# A minibinder against a CHRD domain-containing protein from Rhodospirillales

The surface this binder covers is a stretch of β-strand and the loops around it, on a CHRD domain-containing protein from Rhodospirillales. The strands offer a valine and two histidines, and the loops add small nonpolar side chains, a proline and lysines. Every structure and outcome here is computed, and none has been checked by experiment.

The target sequence, possibly one domain of the protein: MLRRSLLLAGFAVAFAGTAHAAVEKFHATLSPSAEVPPTKSTGSGEANATLDTATHELTYDVTFSGFSSAVVAAHIHGPAAAGKNAGVQVPLGKAPKSPIHGTAKLTPEQEKQLASGLMYVNVHTKNNPSGAIRGQLEPMK

The starting binder, 64 residues long: MELTEAELDFIELLLVNAIIEPGKTFAVKKSLAEKFKATMKEMEKKGLIKVKEKDGYYYIRFLQ

Predicted starting complex, target first:
């Protein structure tokens, strides 16, 4: 009687857990040259935004200075790449003063557009009512 | 030169709802801007805008 011995080699598969940040960060430099068409505004600015992907909450901070006419509004616009205009997505204030700080709840579509670099910050002034300074919100790291 | 609350509300309505045409003219349906008729007249008197009406729309051009 022949004995058959089967050796089963066990394979251990180690799963390395991946940690995903629940927070995505975005930055924009706001300039007259980024407007469509470019403006002769004397203003400049910066925007920082943080998206909590678990709560869908965008926290934003916008600073600006150097305007020669009154600021009348600020918004996040989209979807549009640099060089194209789009409608208002998130109001940031009526006649806002720098610094602007606030939060907004985004829709899934707005989150996709933001993550794709298709959202921009626009500051509107009396002399430039369609926008004085603009910058795309670009993903960071 | 200060803008009134009503003038700021009207500008926001244009930025949210108007079609931006060549020459930076804002076209808005009259039904959306009806409550701002007096505000538009005040802004024209101040030399801030010119308003034309055509085919159920207001056409607003900001003056520099």
């Amino acid at each position: 009687m022949l004995r058959r011995s089967l050796l089963l080699a066990g394979f251990a598969v180690a799963f390395a857990g991946t940690a995903h940040a629940a927070v995505e960060k975005f930055h924009a430099t706001l300039s007259p040259s980024a407007e469509v068409p470019p403006t002769k505004s004397t203003g400049s600015g910066e925007a920082n935004a943080t998206l909590d992907t678990a709560t869908h909450e965008l926290t934003y901070d916008v600073t600006f200075s150097g305007f020669s006419s009154a600021v009348v509004a600020a918004h996040i616009h989209g979807p549009a790449a640099a060089g194209k205009n789009a409608g208002v997505q998130v109001p940031l204030g009526k006649a806002p003063k720098s610094p602007i700080h606030g939060t907004a709840k985004l829709t899934p579509e707005q989150e996709k557009q933001l993550a794709s670099g298709l959202m921009y910050v626009n500051v509107h002034t009396k002399n430039n009512p369609s926008g004085a300074i603009r910058g795309q919100l670009e993903p960071m790291k | 030169m200060e803008l009134t609350e009503a003038e700021l509300d009207f500008i926001e309505l244009l930025l949210v709802n108007a079609i931006i045409e060549p020459g930076k003219t804002f076209a808005v349906k009259k039904s959306l801007a009806e409550k701002f008729k007096a505000t538009m007249k005040e802004m024209e008197k101040k030399g801030l805008i010119k308003v034309k009406e055509k085919d159920g729309y207001y056409y607003i051009r900001f003056l520099q």

The binder's first helix lays Leu8, Ile11, Leu15 and Val16 across the target's Val72, Ala95, His75, His124 and Val88. From the same helix, Glu5 and Asp9 form salt bridges with target Lys94, and Glu12 hydrogen-bonds to target His75. The binder's sheet brings Phe26 and Phe62 against the target loop that carries Pro129.

Each mutant is made from, and compared with, the best design so far, which we call the reference. Its mutations are kept only if it becomes the new reference. Mutated positions always belong to the binder.

## The helix against the histidines

With lysine in place of Leu15, computed binding goes down sharply. The leucine, on the first helix, rests against target His75 and His124, whereas the lysine mutant yields no reliable placement on the target. A charged amine is probably hard to accommodate where a nonpolar side chain covers the two rings.

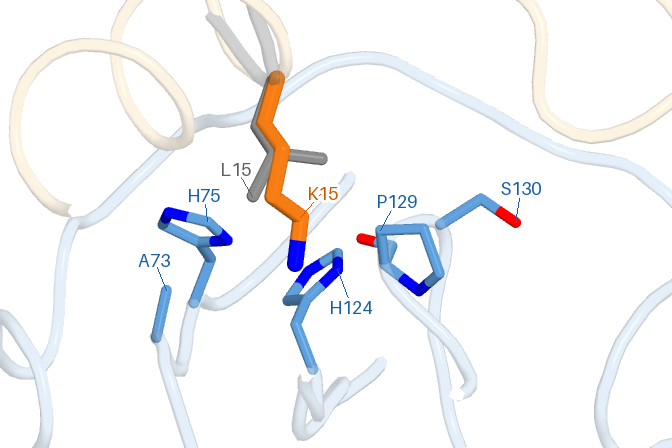
Lysine in place of Leu15, overlaid on the reference pose near target His75 and His124, with the old side chain gray, the new one orange and target residues blue. Here and below, any dashes link polar atoms that lie close in one sampled model; a bond that most other predictions lack is treated as absent in the text.

Tyrosine in place of Leu3, together with asparagine in place of Leu15, ranks lower. In the N-terminal loop, Leu3 only grazes target Val72, while the tyrosine lies against Val72 and Lys126 and hydrogen-bonds to the Lys126 backbone. Asn15 keeps target His75 but lets go of His124. Binder Ile20 gains target Ser130, but binder Leu8 and Ile11 lose Ala95 and Val72, respectively. A short polar residue at 15 may loosen the helix, though the two mutations cannot be judged separately.

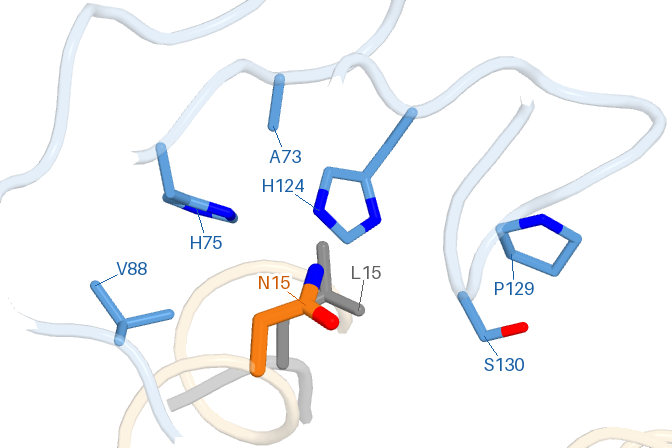
Asparagine in place of Leu15, with target Ala73, His75, Val88, His124 and Pro129.

## The fourth strand and the Val72 patch

Tyrosine in place of Phe62 is predicted to impair binding. Both rings sit against target Pro129 from the binder's fourth strand, so the contacts do not explain the drop. Possibly the added hydroxyl is partly buried without a partner.

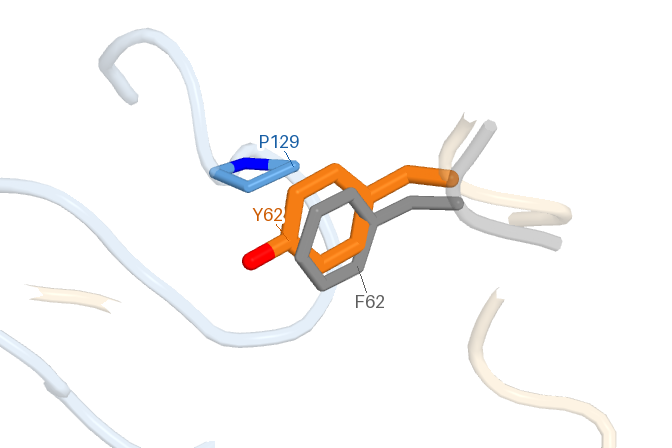
Tyrosine in place of Phe62, beside target Pro129.

On the same strand, phenylalanine in place of Tyr58 leaves computed binding essentially unchanged. Neither residue makes steady contact with the target, so this hydroxyl seems to matter little. The reference keeps its tyrosine.

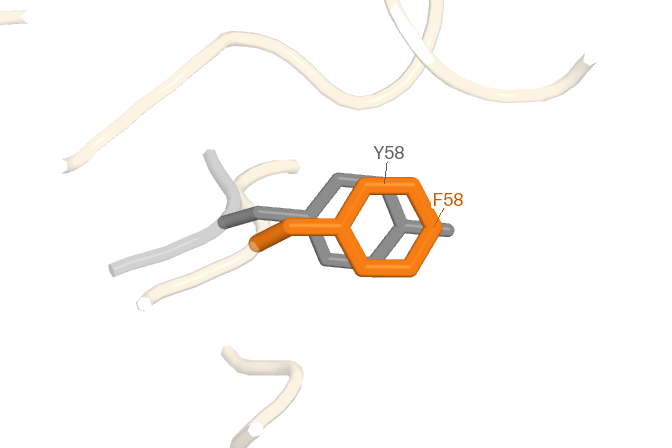
Phenylalanine in place of Tyr58, with no target residue close enough to draw.

The modelled interface deteriorates badly with arginine in place of Ile11. The isoleucine meets target Val72 from the first helix, and with arginine the binder finds no dependable pose. A valine offers a guanidinium group nothing to pair with, which is the likely difficulty.

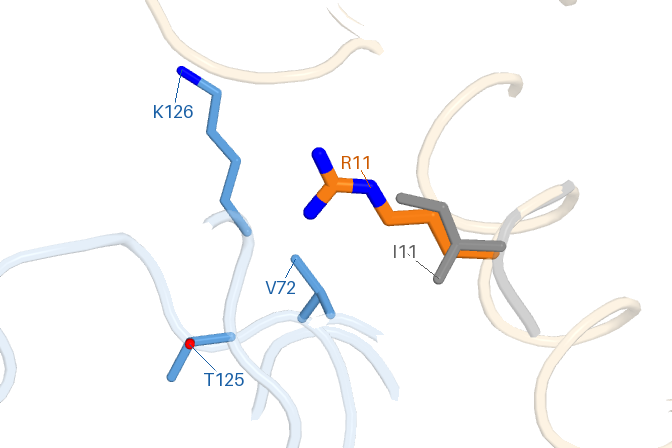
Arginine in place of Ile11, overlaid on the reference pose near target Val72, Thr125 and Lys126.

With phenylalanine in place of Leu3, computed binding goes up. Where the leucine only brushes target Val72, the ring settles against both Val72 and Lys126. A lysine has a long hydrocarbon stem, so these two residues plausibly form a nonpolar shelf that the ring covers better. Tyrosine reaches the same residues, which hints that Asn15 is the liability in that double mutant. The Phe3 mutant becomes the reference.

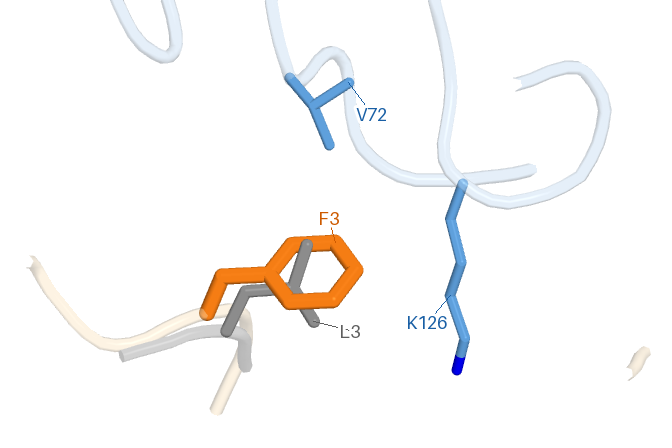
Phenylalanine in place of Leu3, with target Val72 and Lys126.

Aspartate in place of Gln64, at the C-terminus, ranks higher. The glutamine touches target Asn127 in the starting design, but has no steady contact in the current reference, and neither does the aspartate. The difference appears at binder Lys24, which now hydrogen-bonds to the backbone of target Asn127 and leans on Pro129. The effect looks indirect, perhaps through the new negative charge steering that lysine. Asp64 joins Phe3 in the reference.

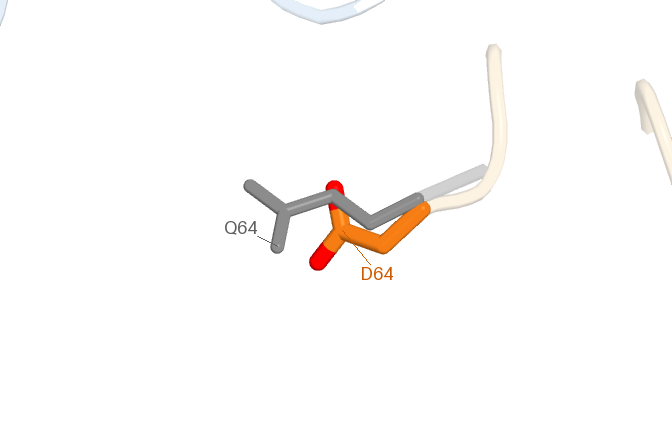
Aspartate in place of Gln64, with no target residue near enough to show.

## The flanks of the interface

Threonine in place of Val16, combined with alanine in place of Lys24, is predicted to impair binding severely. On the helix, Val16 rests on target Val88, which the more polar threonine hardly reaches. In its loop, Ala24 cannot make the lysine's hydrogen bond to target Asn127 and only skims Pro129 and Ser130. Both sites lose contact, and either could account for the result.

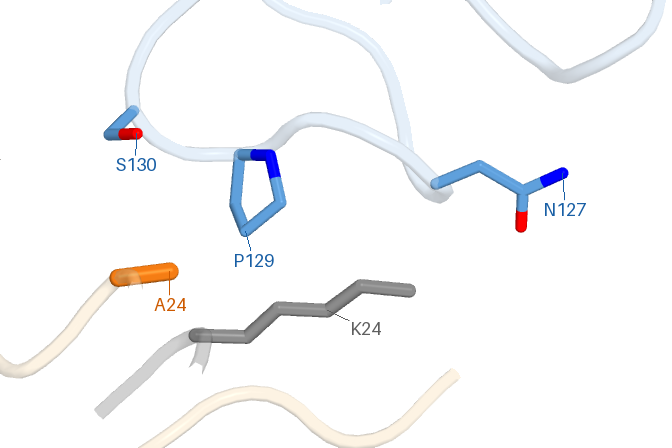
Alanine in place of Lys24, with target Asn127, Pro129 and Ser130.

Computed binding goes down with aspartate in place of Glu5 and phenylalanine in place of Ile20. Aspartate keeps the charge but is a carbon shorter, and the salt bridge to target Lys94 fades to a marginal contact. On the first strand, Phe20 meets target Ser130 just as the isoleucine does. The lost bridge is the more visible suspect, although the ring may also cost something.

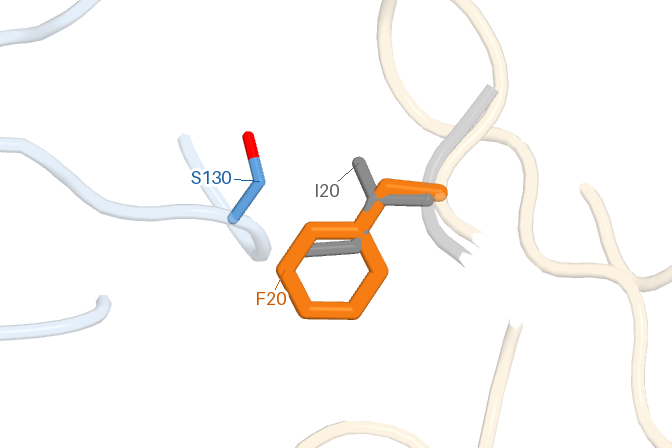
Phenylalanine in place of Ile20, next to target Ser130.

A mutant with alanine in place of Glu2 and phenylalanine in place of Tyr57 ranks lower. Neither the N-terminal loop position nor the fourth-strand position holds a steady target contact, before or after, so the contacts leave this result unexplained.

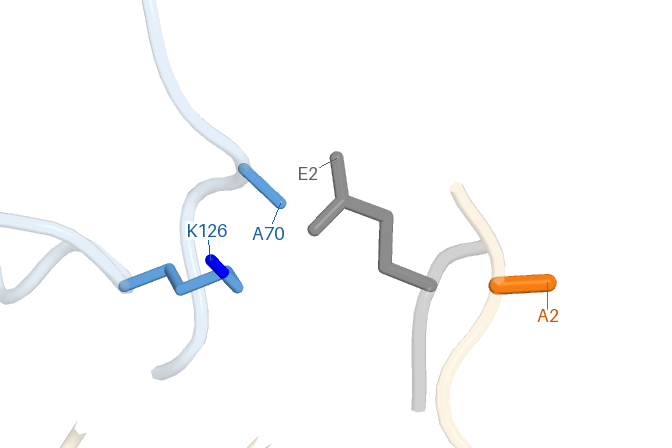
Alanine in place of Glu2, with target Ala70 and Lys126.

With alanine in place of Glu5 and valine in place of Ile11, the modelled interface deteriorates greatly. Ala5 gives up the salt bridge to target Lys94, and the shorter Val11 scarcely reaches target Val72. Binder Leu8 also leaves Lys94, and binder Lys24 leaves Pro129. New contacts, from binder Glu12 to target Lys94 and from the backbone of binder Met1 to target Lys126, evidently do not compensate. Side-chain reach may matter at both mutated positions, but their shares are unknown.

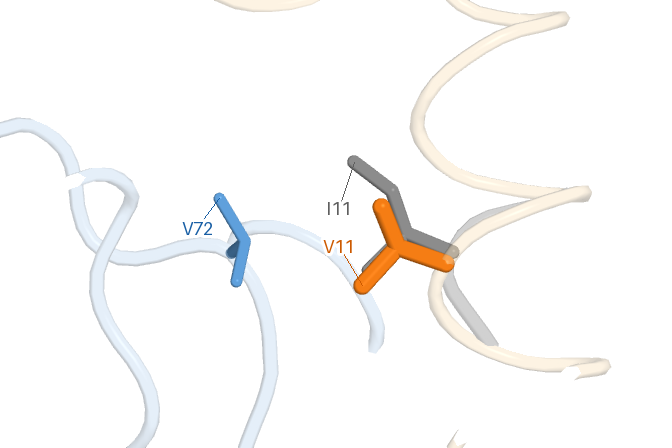
Valine in place of Ile11, facing target Val72.

## Around Val72, Pro129 and the histidines

Tryptophan in place of Phe3 ranks far lower. The phenylalanine's contacts with target Val72 and Lys126 give way to a complex with no trustworthy pose. Since phenylalanine and tyrosine both fit here, the fused rings of tryptophan are probably too large or the wrong shape.

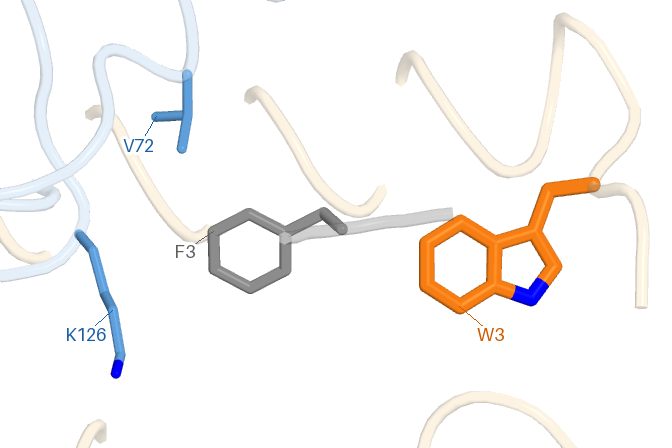
Tryptophan in place of Phe3, overlaid on the reference pose by target Val72 and Lys126.

Computed binding holds about level with methionine in place of Lys29. This second-strand position has no steady target contact with either side chain, so its charge appears dispensable. The reference stays as it is.

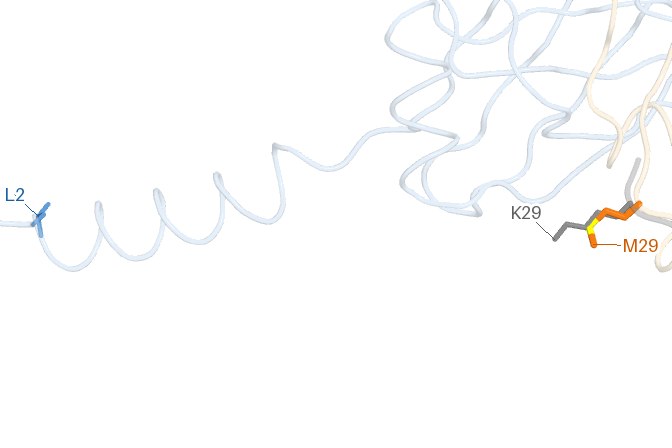
Methionine in place of Lys29, with target Leu2.

Pairing tryptophan in place of Phe3 with aspartate in place of Leu8 sends computed binding steeply down. In the reference, Phe3 covers target Val72 and Lys126, and Leu8 nestles among target Val72, Lys94 and Ala95. The mutant cannot be placed with any certainty. A carboxylate should suit that largely nonpolar spot poorly, but Trp3 alone already has this effect, so we learn little about Asp8.

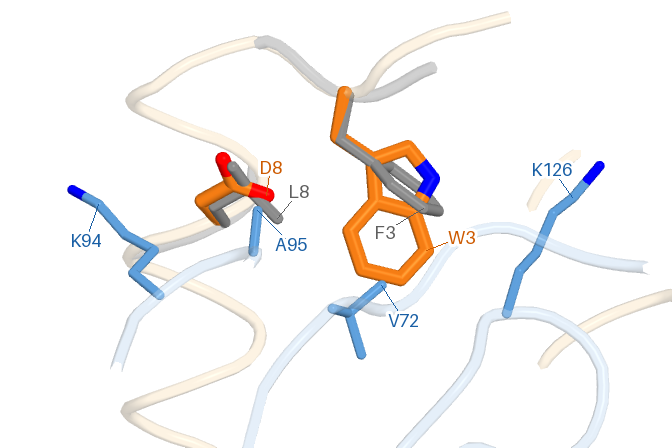
Tryptophan in place of Phe3 and aspartate in place of Leu8, overlaid on the reference pose with target Val72, Lys94, Ala95 and Lys126.

Serine in place of Phe62 is predicted to impair binding heavily. The ring's contact with target Pro129 shrinks to a faint touch on Pro129 and Lys126, and binder Leu8 comes off target Val72. Aromatic rings stack well on proline, and serine has no comparable surface. Taken with the tyrosine result, this suggests the site prefers a ring with no polar substituent.

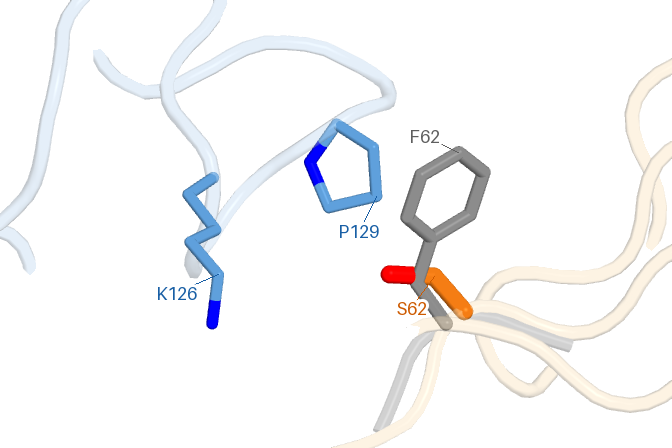
Serine in place of Phe62, with target Lys126 and Pro129.

With phenylalanine in place of Leu15 and glutamine in place of Asn17, the mutant ranks much lower. Phe15 keeps target His75 and His124 and adds Val72, Ala73 and Pro129, while position 17 on the helix stays out of steady contact. However, binder Leu8 loses target Val72, and binder Glu12 no longer lies against His75. The bulkier ring may prop the helix away from its seat, although a role for Gln17 cannot be excluded. Touching more of the target does not guarantee a better predicted fit.

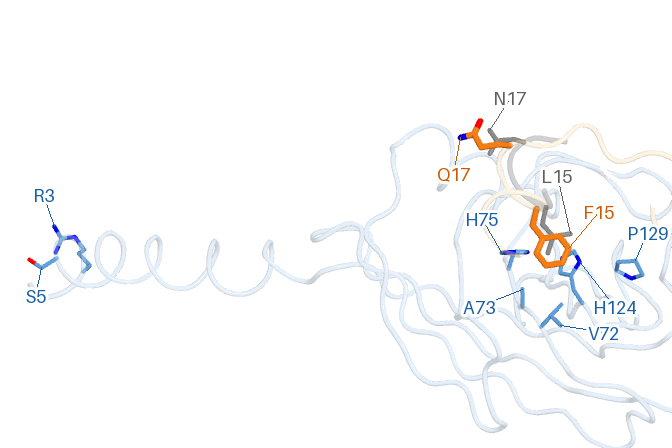
Phenylalanine in place of Leu15 and glutamine in place of Asn17, with target residues including Val72, Ala73, His75, His124 and Pro129.

## The rim near Ser130 and Lys126

The modelled interface improves with proline in place of Ile20 and valine in place of Ile60. Pro20 makes only slight contact with target Ser130, where the isoleucine sits against it, and position 60 on the fourth strand has no steady contact either way. Binder Lys24 even loses its hydrogen bond to target Asn127. The contacts do not account for the gain. Proline could stiffen the backbone, or valine could adjust the binder's own packing. Both mutations enter the reference.

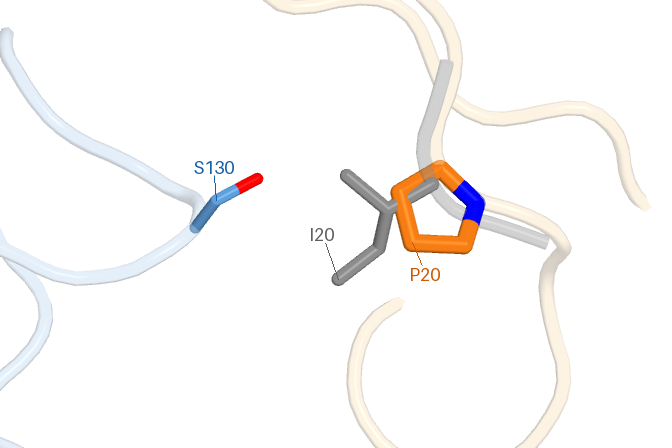
Proline in place of Ile20, near target Ser130.

Glutamate in place of Met1 makes no appreciable difference to computed binding. Neither side chain engages the target steadily, as might be expected at a loose chain end, and Met1 is retained.

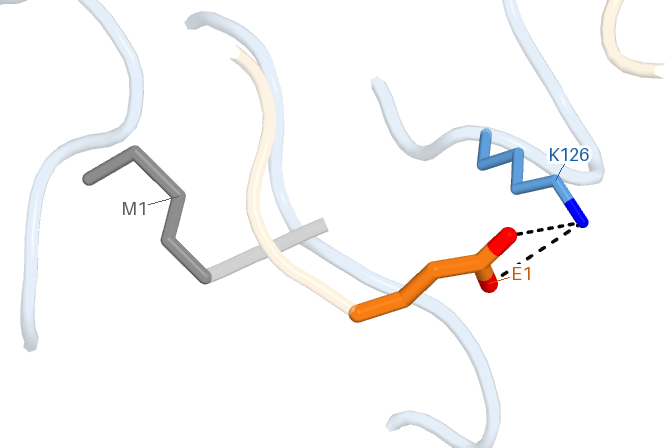
Glutamate in place of Met1, with the reference binder overlaid on the mutant's pose near target Lys126.

Asparagine in place of Leu48, along with glutamate in place of Lys52, ranks about the same. In its loop, Asn48 turns a glancing contact with target Lys126 into a hydrogen bond, while position 52 on the third strand still has no steady partner. An exposed hydrogen bond competes with water and may add little. Neither mutation is kept.

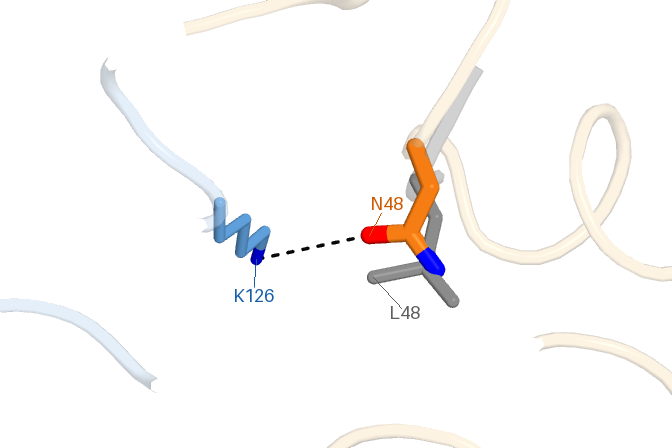
Asparagine in place of Leu48, beside target Lys126.

## The complex as a whole

The best design carries Phe3, Pro20, Val60 and Asp64. It ranks far higher than the starting binder, and its interface is predicted with confidence.

Its sequence: MEFTEAELDFIELLLVNAIPEPGKTFAVKKSLAEKFKATMKEMEKKGLIKVKEKDGYYYVRFLD

The first helix retains its original contacts. In this model, binder Glu2 also touches target Ala70, and the backbone of binder Leu63 hydrogen-bonds to target Lys126.

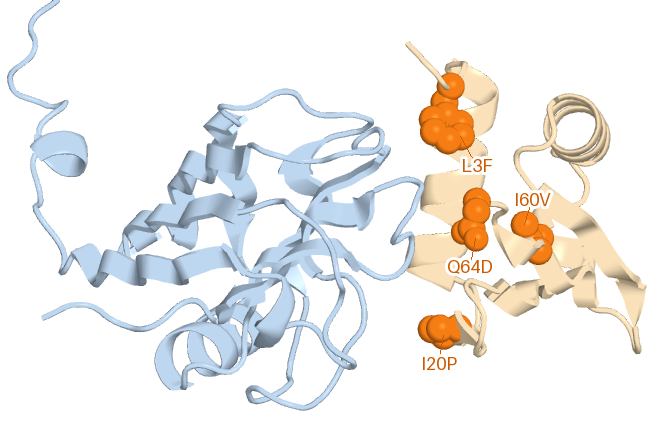
The final complex, with the target pale blue, the binder pale orange and the side chains that differ from the start as orange spheres.

## What this target wants from a binder

The predictions favor closely fitted nonpolar side chains over the target's strands: binder Leu8 and Ile11 on Val72, Leu15 on His75 and His124, and Val16 on the neighboring Val88. They favor phenylalanine at position 3, across target Val72 and Lys126, and at position 62, against Pro129, where binder Phe26 and Lys24 also lie.

The polar contacts that persist are those of binder Glu5 and Asp9 with target Lys94, and of binder Glu12 with His75. Glutamate's length appears useful at position 5, although it is only ever changed alongside another residue. Asp64 and the pairing of Pro20 with Val60 are also favored, apparently for indirect reasons.

The predictions argue against positive charge at binder positions 11 and 15, tryptophan at 3, and serine or tyrosine at 62. Less firmly, because the evidence comes from double mutants, they disfavor asparagine or phenylalanine at 15, valine at 11, threonine at 16 and alanine at 24. Above all, they favor keeping the first helix seated over adding contacts at its expense.